# Teaching a Small Helical Protein to Hold a DUF5069 Domain

The target is a bacterial DUF5069 domain-containing protein. The binder is a 79-residue minibinder built mostly from helices. Structures and outcomes alike are computed: they are a model's predictions of binding, and nothing here has been measured.

Target sequence: MKNVGLRSPSEQVGGFVYFGRMVDQMRAHASGQLPPDYQANLGKGLDELCVNFLGVSYNLVVQYVSEGLSDEAILQSCFGMGHRPSEAEIYNLHVERIHA

Starting design: SRLLRKFAKMKKRLKKLEEIFKDDENILKIIRQMKKFVEEIIEKLEGSDEPNPFFDPPTLENYKTLEKMMEQIVRRKKQ

In silico complex, binder last:
Amino acid sequence: MKNVGLRSPSEQVGGFVYFGRMVDQMRAHASGQLPPDYQANLGKGLDELCVNFLGVSYNLVVQYVSEGLSDEAILQSCFGMGHRPSEAEIYNLHVERIHA
Amino acid sequence: SRLLRKFAKMKKRLKKLEEIFKDDENILKIIRQMKKFVEEIIEKLEGSDEPNPFFDPPTLENYKTLEKMMEQIVRRKKQ
Repeated sequence: MKNVGLRSPSEQVGGFVYFGRMVDQMRAHASGQLPPDYQANLGKGLDELCVNFLGVSYNLVVQYVSEGLSDEAILQSCFGMGHRPSEAEIYNLHVERIHA
Repeated sequence: SRLLRKFAKMKKRLKKLEEIFKDDENILKIIRQMKKFVEEIIEKLEGSDEPNPFFDPPTLENYKTLEKMMEQIVRRKKQ
């Protein structure tokens, strides 16, 4: 079955290969639109590689999708969990808390 | 087949990357998972006497995706 409407596995989002395709699959699954053949492969193969590049679990990304986050919001949330923030990002977060 | 040769070459490249990144446990985990996925693809390609409609063209997409992931690993080392 050809995967009409899902992004190419080789496309990059925010510099991360496969991320867009993985999230398209998660969104289709959440809305009941993912064929059963694709459901059997969720969280496996390229999905597992992608989340390991992000430094998070597959189910955490599923949670972000269920919350309705955009692609970029999901990546930013993963940066807080799986990537070391830059020194500038850490400083800005502290400044924002102090001045809130 | 041409796809089998491509994945066999990719497996060799992953073995080289494994040695390069032997001191980085996070990257090694990713490389080993890529090796496992490539080995599974090779086994399916070797076990079929006919073109697999689920692999030809999605297998070429898998090759392209894995190749870009290998480039992503190399970029991370330079940072």

In the modelled complex, two binder helices lie against the target. On helix 2, Ile30, Met34 and Phe37 meet the target's Asn52, Phe53, Leu49, Gly45 and Leu46, while Gln33 hydrogen-bonds to the target's Glu48 and Asn52. On helix 3, Glu61, Thr65, Leu66, Lys68, Met69, Gln72 and Ile73 run along a surface that includes the target's Pro9, Ser10, Val17, Tyr18, Leu46 and Phe53.

Each mutant below starts from the best design so far, and replaces it only if it is predicted to bind better.

## 1. Asn62Gln

Q: Answer with up, down, or flat: how does the Asn62Gln substitution, on helix 3, affect predicted binding?

A: Up. Residue 62 only grazes the target's Leu46, before and after. The binder settles a little differently, and its Pro57 now touches the target's Pro9. The longer Gln may favor that shift, but its own contacts don't explain the gain. Gln62 carries forward.

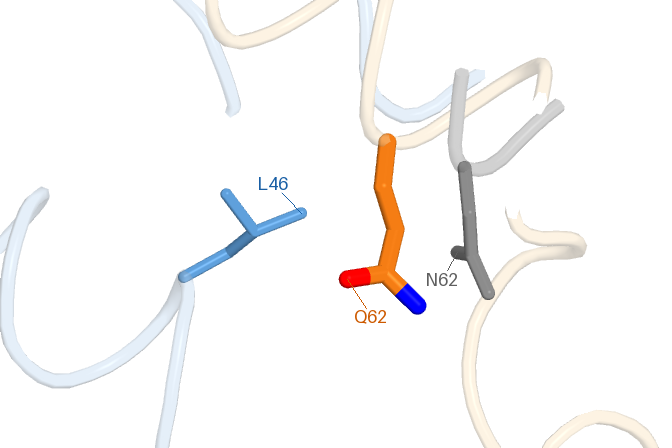
Close-up of Asn62Gln near the target's Leu46, with the old side chain in gray, the new one in orange and the target in blue. Dashes in these pictures mark polar contacts in a single prediction; the discussion ignores those that don't recur across predictions.

## 2. Asp56Ser + Gln72Tyr + Arg76Phe

Q: If you tried Asp56Ser + Gln72Tyr + Arg76Phe in the binder, what outcome for binding would you anticipate?

A: A steep decline, by prediction. Before, loop residue Asp56 touches the target's Asn41, the Gln72 side chain hydrogen-bonds to the backbone of Val17, and Arg76 forms a salt bridge with Glu87. The model cannot place this mutant reliably, so its new contacts can't be read. Tyr is much bulkier than Gln, which may be a poor fit at 72, but the three changes can't be separated.

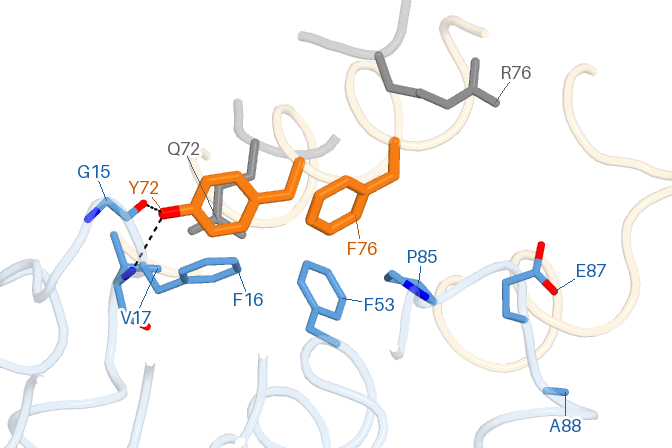
Close-up of Gln72Tyr and Arg76Phe, with the target's Gly15, Phe16, Val17, Phe53, Pro85, Glu87 and Ala88.

## 3. Glu61Arg + Arg76Lys

Q: Claim: the Glu61Arg + Arg76Lys mutant is a better predicted binder than the best design so far. Agree or disagree?

A: Disagree; it is predicted to bind far worse. Glu61 rests against the target's Pro9 and Arg76 pairs with Glu87 before the change; afterward no dependable placement emerges. Lys76 keeps its positive charge, so the charge reversal at 61 is the more drastic change and perhaps the more harmful one. That remains a suspicion, since both changed together.

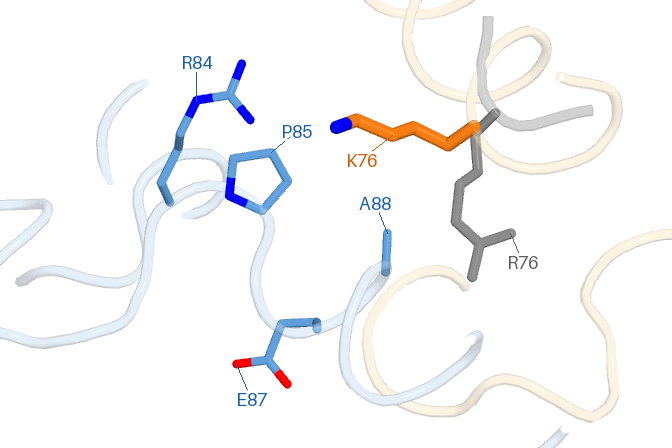
Close-up of Arg76Lys, with the target's Arg84, Pro85, Glu87 and Ala88.

## 4. Asp56Asn + Glu61Lys

Q: Answer with up, down, or flat: how does the Asp56Asn + Glu61Lys mutant affect predicted binding?

A: Down, and by a wide margin. Asp56 had touched the target's Asn41, and Glu61 the target's Pro9. The mutant's pose is again too uncertain to interpret. Together the substitutions remove one negative charge and reverse another, which may be what this edge of the interface tolerates poorly. Neither is tested alone.

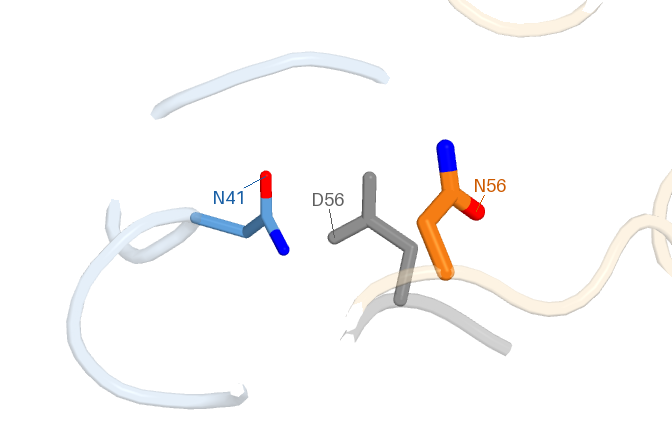
Close-up of Asp56Asn beside the target's Asn41.

## 5. Asp56Leu + Thr65His + Arg75Val

Q: If you tried Asp56Leu + Thr65His + Arg75Val in the binder, what outcome for binding would you anticipate?

A: A large predicted decline. Thr65 sits against the target's Pro9, Tyr18 and Leu46, and its side chain hydrogen-bonds to the backbone of Ser10. Asp56 touches Asn41; Arg75 has no lasting contact. The model loses confidence in where this mutant sits. His is larger than Thr and may crowd a close-fitting spot, though the result belongs to all three changes.

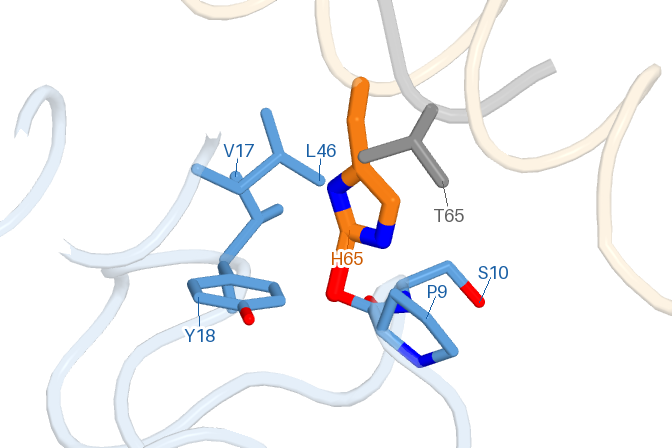
Close-up of Thr65His, with the target's Pro9, Ser10, Val17, Tyr18 and Leu46.

## 6. Phe37Val + Asp56Glu + Ile73Leu

Q: Claim: the Phe37Val + Asp56Glu + Ile73Leu mutant is a better predicted binder than the best design so far. Agree or disagree?

A: Disagree; it is predicted to bind worse. Phe37 touches the target's Gly45, Leu46 and Leu49; Val37 loses Leu46, plausibly because it is smaller. Glu56 trades Asn41 for glancing contact with Asn3, Arg21 and Tyr38, while Leu73 stays on Phe53. The binder shifts: Glu61 gains a hydrogen bond to Ser10, but Gln72 loses its bond to the Val17 backbone. The blame can't be divided.

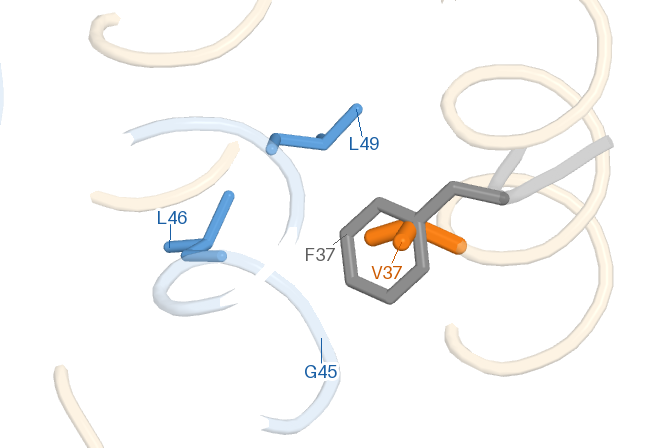
Close-up of Phe37Val, with the target's Gly45, Leu46 and Leu49.

## 7. Lys68Phe

Q: Answer with up, down, or flat: how does the Lys68Phe substitution, on helix 3, affect predicted binding?

A: Down. Lys68 lies along the target's Ser10 and Val17; Phe68 keeps Val17 but swaps Ser10 for Gln12. As the binder moves, Thr65 comes away from Pro9 and Gln72 loses its hydrogen bond to the Val17 backbone. With only one change made, the decline belongs to it. The bulky aromatic ring probably disturbs its neighbors.

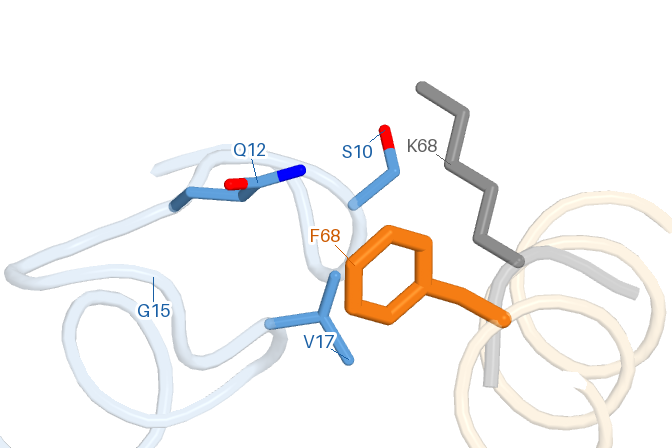
Close-up of Lys68Phe, with the target's Ser10, Gln12, Gly15 and Val17.

## 8. Phe55Trp + Thr65Ile + Leu66Met

Q: If you tried Phe55Trp + Thr65Ile + Leu66Met in the binder, what outcome for binding would you anticipate?

A: A predicted decline. Trp55 keeps Phe55's contacts with the target's Asp37 and Tyr38. Ile65 keeps Pro9, Tyr18 and Leu46, but its nonpolar side chain can't make Thr65's hydrogen bond to the Ser10 backbone, a possible cost. Met66 moves from Leu46 to Leu49. Elsewhere, Arg76 gains Phe53 while Met69 loses it. No single substitution can be singled out.

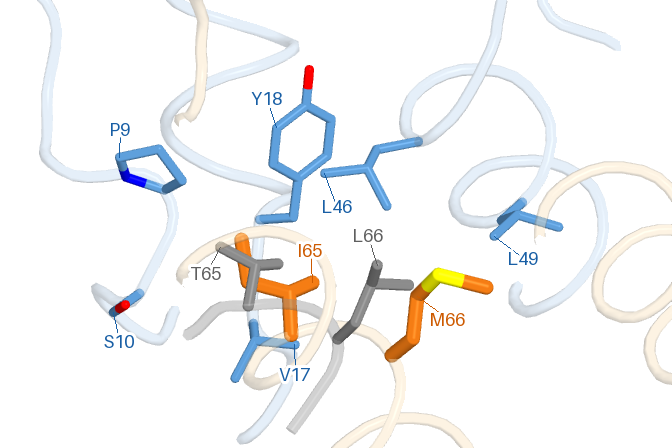
Close-up of Thr65Ile and Leu66Met, with the target's Pro9, Ser10, Val17, Tyr18, Leu46 and Leu49.

## 9. Phe55Ser + Arg76Met

Q: Claim: the Phe55Ser + Arg76Met mutant is a better predicted binder than the best design so far. Agree or disagree?

A: Agree; it is predicted to bind better. Ser55 gives up Phe55's contacts with the target's Asp37 and Tyr38. Met76 gives up Arg76's salt bridge with Glu87 and rests on Phe53 instead. A nonpolar side chain plausibly suits that aromatic neighbor, though the gain is shared by the pair. Ser55 and Met76 join Gln62 in the best design so far.

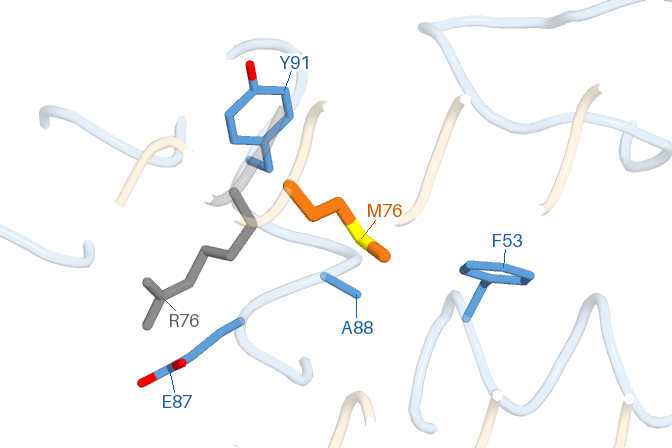
Close-up of Arg76Met, with the target's Phe53, Glu87, Ala88 and Tyr91.

## 10. Thr65Val + Met69Leu

Q: Answer with up, down, or flat: how does the Thr65Val + Met69Leu mutant affect predicted binding?

A: Down. Met69 reaches the target's Val17, Tyr18, Leu46, Leu49 and Phe53; Leu69 holds only Val17 and Phe53, perhaps because it is shorter. Val65 gains Val17 but loses Ser10, including the hydrogen bond to its backbone. Nearby, Asp56 loses its salt bridge with Arg21. The two substitutions share the result.

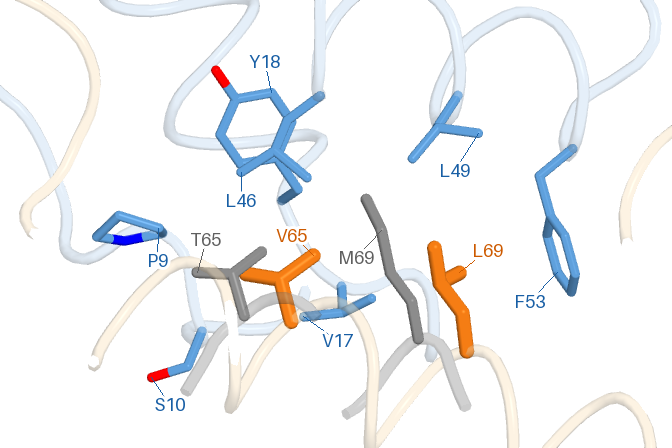
Close-up of Thr65Val and Met69Leu, with the target's Pro9, Ser10, Val17, Tyr18, Leu46, Leu49 and Phe53.

## 11. Asp56Gly + Gln72Met

Q: If you tried Asp56Gly + Gln72Met in the binder, what outcome for binding would you anticipate?

A: A predicted decline. Asp56 forms a salt bridge with the target's Arg21, touches Tyr38, and hydrogen-bonds to Asn41 through its own backbone. Gly56 holds none of these steadily, and with no charged side chain it cannot pair with Arg21, a likely cost. Met72 stays on Phe16 and Phe53 and touches Val17, but loses the hydrogen bond to that residue's backbone. Either change could matter.

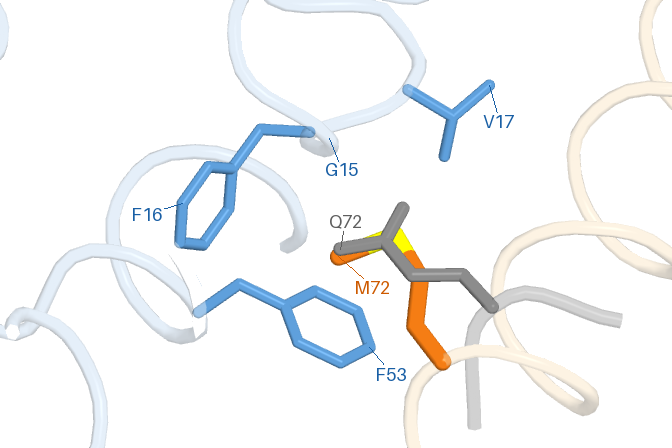
Close-up of Gln72Met, with the target's Gly15, Phe16, Val17 and Phe53.

## 12. Pro58Val + Met76Leu

Q: Claim: the Pro58Val + Met76Leu mutant is a better predicted binder than the best design so far. Agree or disagree?

A: Disagree; it is predicted to bind far worse. Yet loop residue 58 has no lasting contact before or after, and Leu76 still rests on the target's Phe53. The losses come nearby: Asp56 lets go of Arg21 and Tyr38, and Pro57 leaves Pro9. Those contacts don't fully explain so large a drop, or show which substitution causes it.

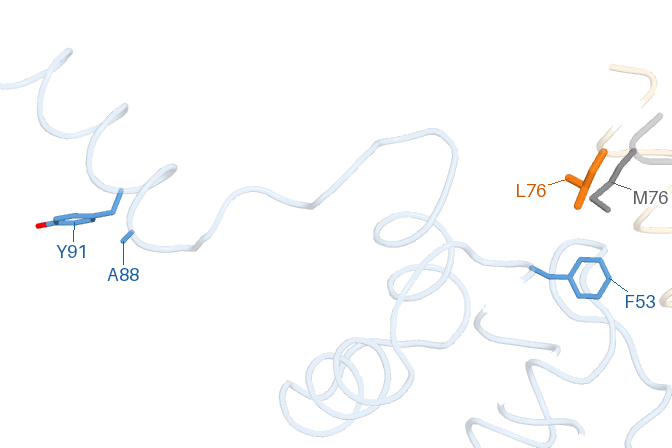
Close-up of Met76Leu, with the target's Phe53, Ala88 and Tyr91.

## 13. Asp56Gly + Arg75Ala

Q: Answer with up, down, or flat: how does the Asp56Gly + Arg75Ala mutant affect predicted binding?

A: Down. Gly56 merely brushes the target's Arg21, Tyr38 and Asn41, where Asp56 had a salt bridge and a backbone hydrogen bond. Ala75 drops a faint contact with Gln12. Ser55 partly compensates with hydrogen bonds to Asn41 and to the backbone of Asp37. The missing charge at 56 is a reasonable suspect, but not an isolated one.

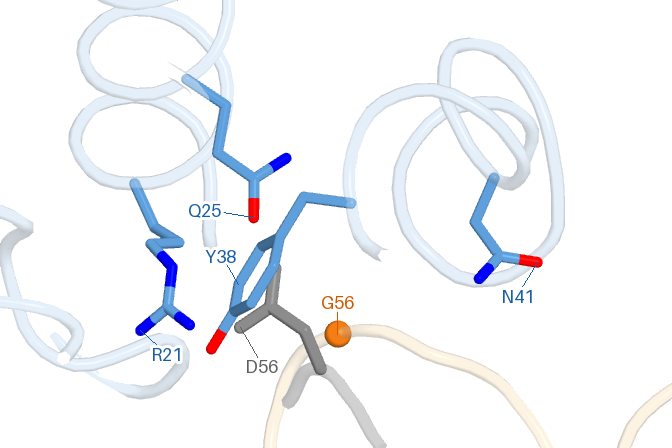
Close-up of Asp56Gly, with the target's Arg21, Gln25, Tyr38 and Asn41.

## 14. Thr65Val + Gln72Met

Q: If you tried Thr65Val + Gln72Met in the binder, what outcome for binding would you anticipate?

A: A predicted decline. Thr65 and Gln72 each hydrogen-bond to the target's backbone, at Ser10 and Val17; nonpolar Val and Met side chains can do neither, which may be the price. New contacts do appear: Val65 meets Val17, and Met72 and Met76 both reach Val95. Met69, however, comes away from Tyr18 and Leu46. The pair shares the outcome.

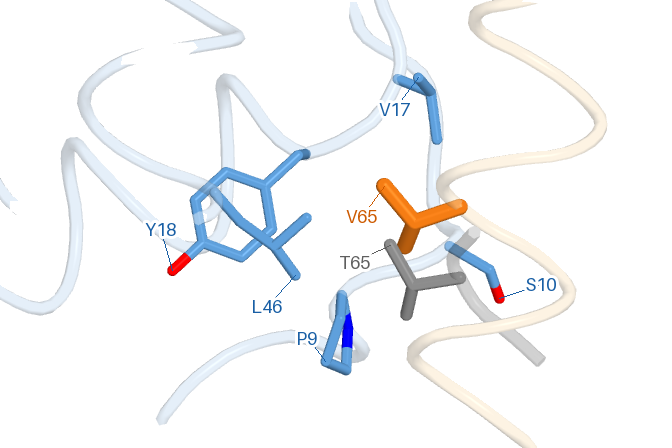
Close-up of Thr65Val in this double mutant, with the target's Pro9, Ser10, Val17, Tyr18 and Leu46.

## 15. Asp56Glu + Thr65Val + Met69Leu

Q: Claim: the Asp56Glu + Thr65Val + Met69Leu mutant is a better predicted binder than the best design so far. Agree or disagree?

A: Disagree; it is predicted to bind far worse. Trial 10 has the same changes at 65 and 69 and a smaller decline, so adding Asp56Glu appears to deepen the loss. Glu keeps the negative charge but is longer, and here it only skims the target's Asn41, without the salt bridge to Arg21. The extra length may simply fit badly. Gln72 also loses its bond to the Val17 backbone.

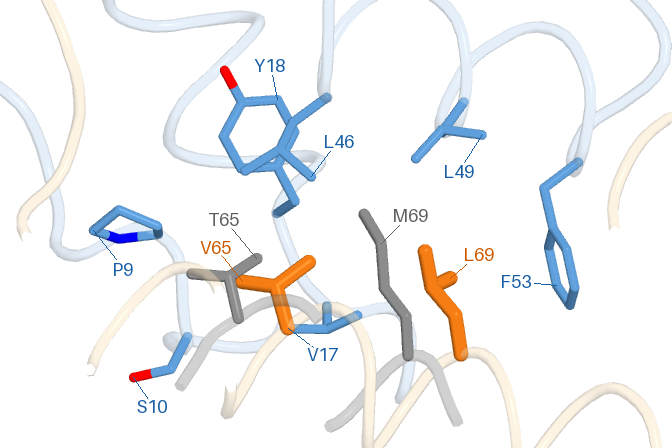
Close-up of Thr65Val and Met69Leu in this triple mutant, with the target's Pro9, Ser10, Val17, Tyr18, Leu46, Leu49 and Phe53.

## 16. Thr65Val + Met76Arg

Q: Answer with up, down, or flat: how does the Thr65Val + Met76Arg mutant affect predicted binding?

A: Down. Arg76 still lies on the target's Phe53, but brings a charge to a spot where nonpolar Met may be more at ease. Val65 again gains Val17 and loses Ser10. Lys68 also leaves Ser10, Met69 leaves Tyr18 and Leu46, and Gln72 gains a hydrogen bond to the Gly15 backbone. The two effects can't be separated.

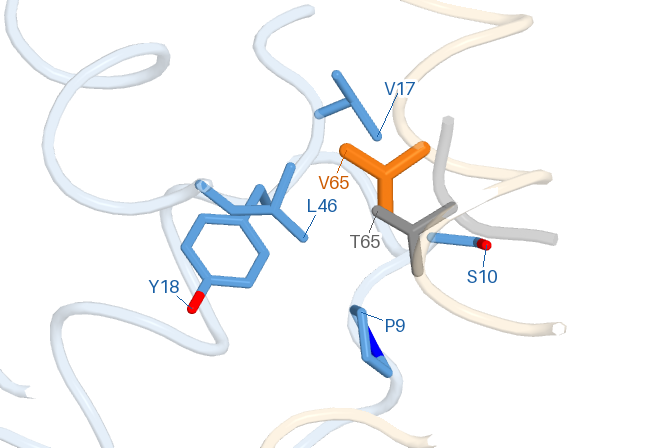
Close-up of Thr65Val alongside Met76Arg, with the target's Pro9, Ser10, Val17, Tyr18 and Leu46.

## 17. Ile30Phe + Lys68Ser

Q: If you tried Ile30Phe + Lys68Ser in the binder, what outcome for binding would you anticipate?

A: A predicted decline. Phe30 stays on the target's Phe53 but exchanges Asn52 for Leu49. Ser68 keeps Val17 and loses Ser10, plausibly because it is much shorter than Lys. Phe37 gains Leu49, yet Met69 loses both Leu46 and Phe53. Which substitution costs more is unknown.

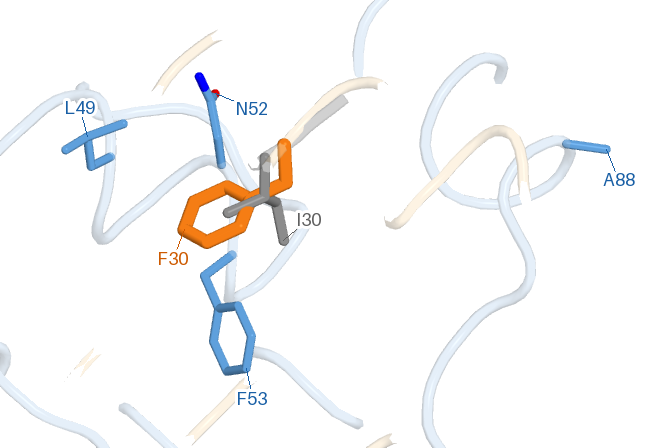
Close-up of Ile30Phe, with the target's Leu49, Asn52, Phe53 and Ala88.

## 18. Asn26Arg + Gln33Gly + Pro57Ile

Q: Claim: the Asn26Arg + Gln33Gly + Pro57Ile mutant is a better predicted binder than the best design so far. Agree or disagree?

A: Agree; it is predicted to bind better. Residue 26 has no lasting contact either way, and Gly33 gives up Gln33's hydrogen bond to the target's Asn52. Ile57 keeps Pro9 and trades Leu46 for Tyr18 and Arg21; its nonpolar side chain plausibly suits the first two. Phe37 gains Leu49, while Thr65 loses its hydrogen bond to the Ser10 backbone, so that bond is not indispensable. The credit stays shared, and all three substitutions are kept.

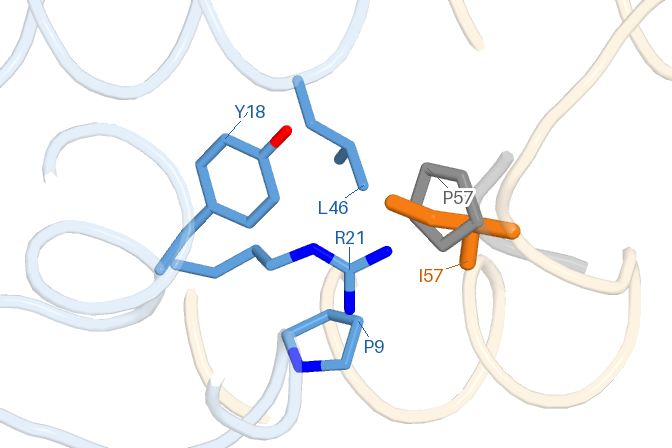
Close-up of Pro57Ile, with the target's Pro9, Tyr18, Arg21 and Leu46.

## The overall best design

The last mutant is the overall best, predicted to bind far better than the starting design. It carries Asn26Arg, Gln33Gly, Phe55Ser, Pro57Ile, Asn62Gln and Arg76Met.

Final design: SRLLRKFAKMKKRLKKLEEIFKDDERILKIIRGMKKFVEEIIEKLEGSDEPNPFSDIPTLEQYKTLEKMMEQIVRMKKQ

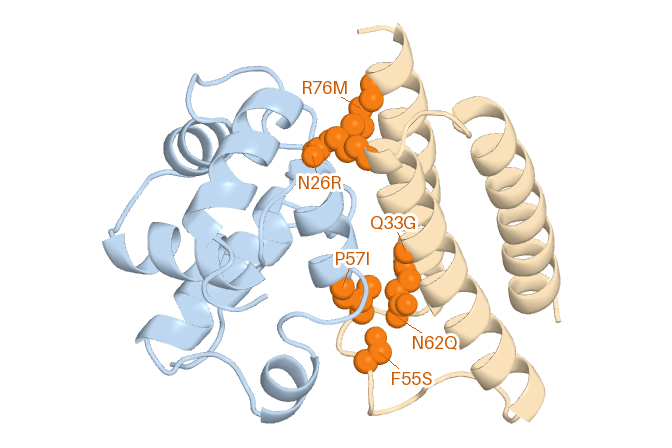
The whole final complex, with the target in pale blue, the binder in pale orange and the side chains that differ from the start as orange spheres.

## What this target wants from a binder

The predictions favor a nonpolar core. Binder residues Ile30, Met34, Phe37, Leu66, Met69 and Ile73 cover the target's Leu46, Leu49 and Phe53. Long, flexible Met looks best at 69, where both mutants with Leu lose contacts and decline. Met also looks good at 76, against Phe53: the mutants carrying Leu or Arg there fare worse, though always with a second change.

Around that core, a few positions seem to need particular side chains. Asp56 is the clearest: every mutant that replaces it, with Ser, Asn, Leu, Glu or Gly, declines. The predictions favor a short, negatively charged side chain facing the target's Arg21. At 65, Thr outlasts His, Ile and Val, so a small side chain with some polarity looks safest, even though its hydrogen bond is dispensable. At 72, Gln pairs with the Val17 backbone, and mutants with Tyr or Met decline. Lys68 is best left long and charged; Phe there is harmful on its own. Most of the other evidence comes from combined changes, so these remain leanings.

Avoid positive charge at 61, where both mutants that reverse Glu fall sharply. Nonpolar Ile at 57, near Pro9 and Tyr18, belongs to the best design, but its separate contribution is untested. Finally, contacts are an imperfect guide: Asn62Gln helps with almost no change in its own contacts, and Pro58Val + Met76Leu falls further than its contacts would suggest.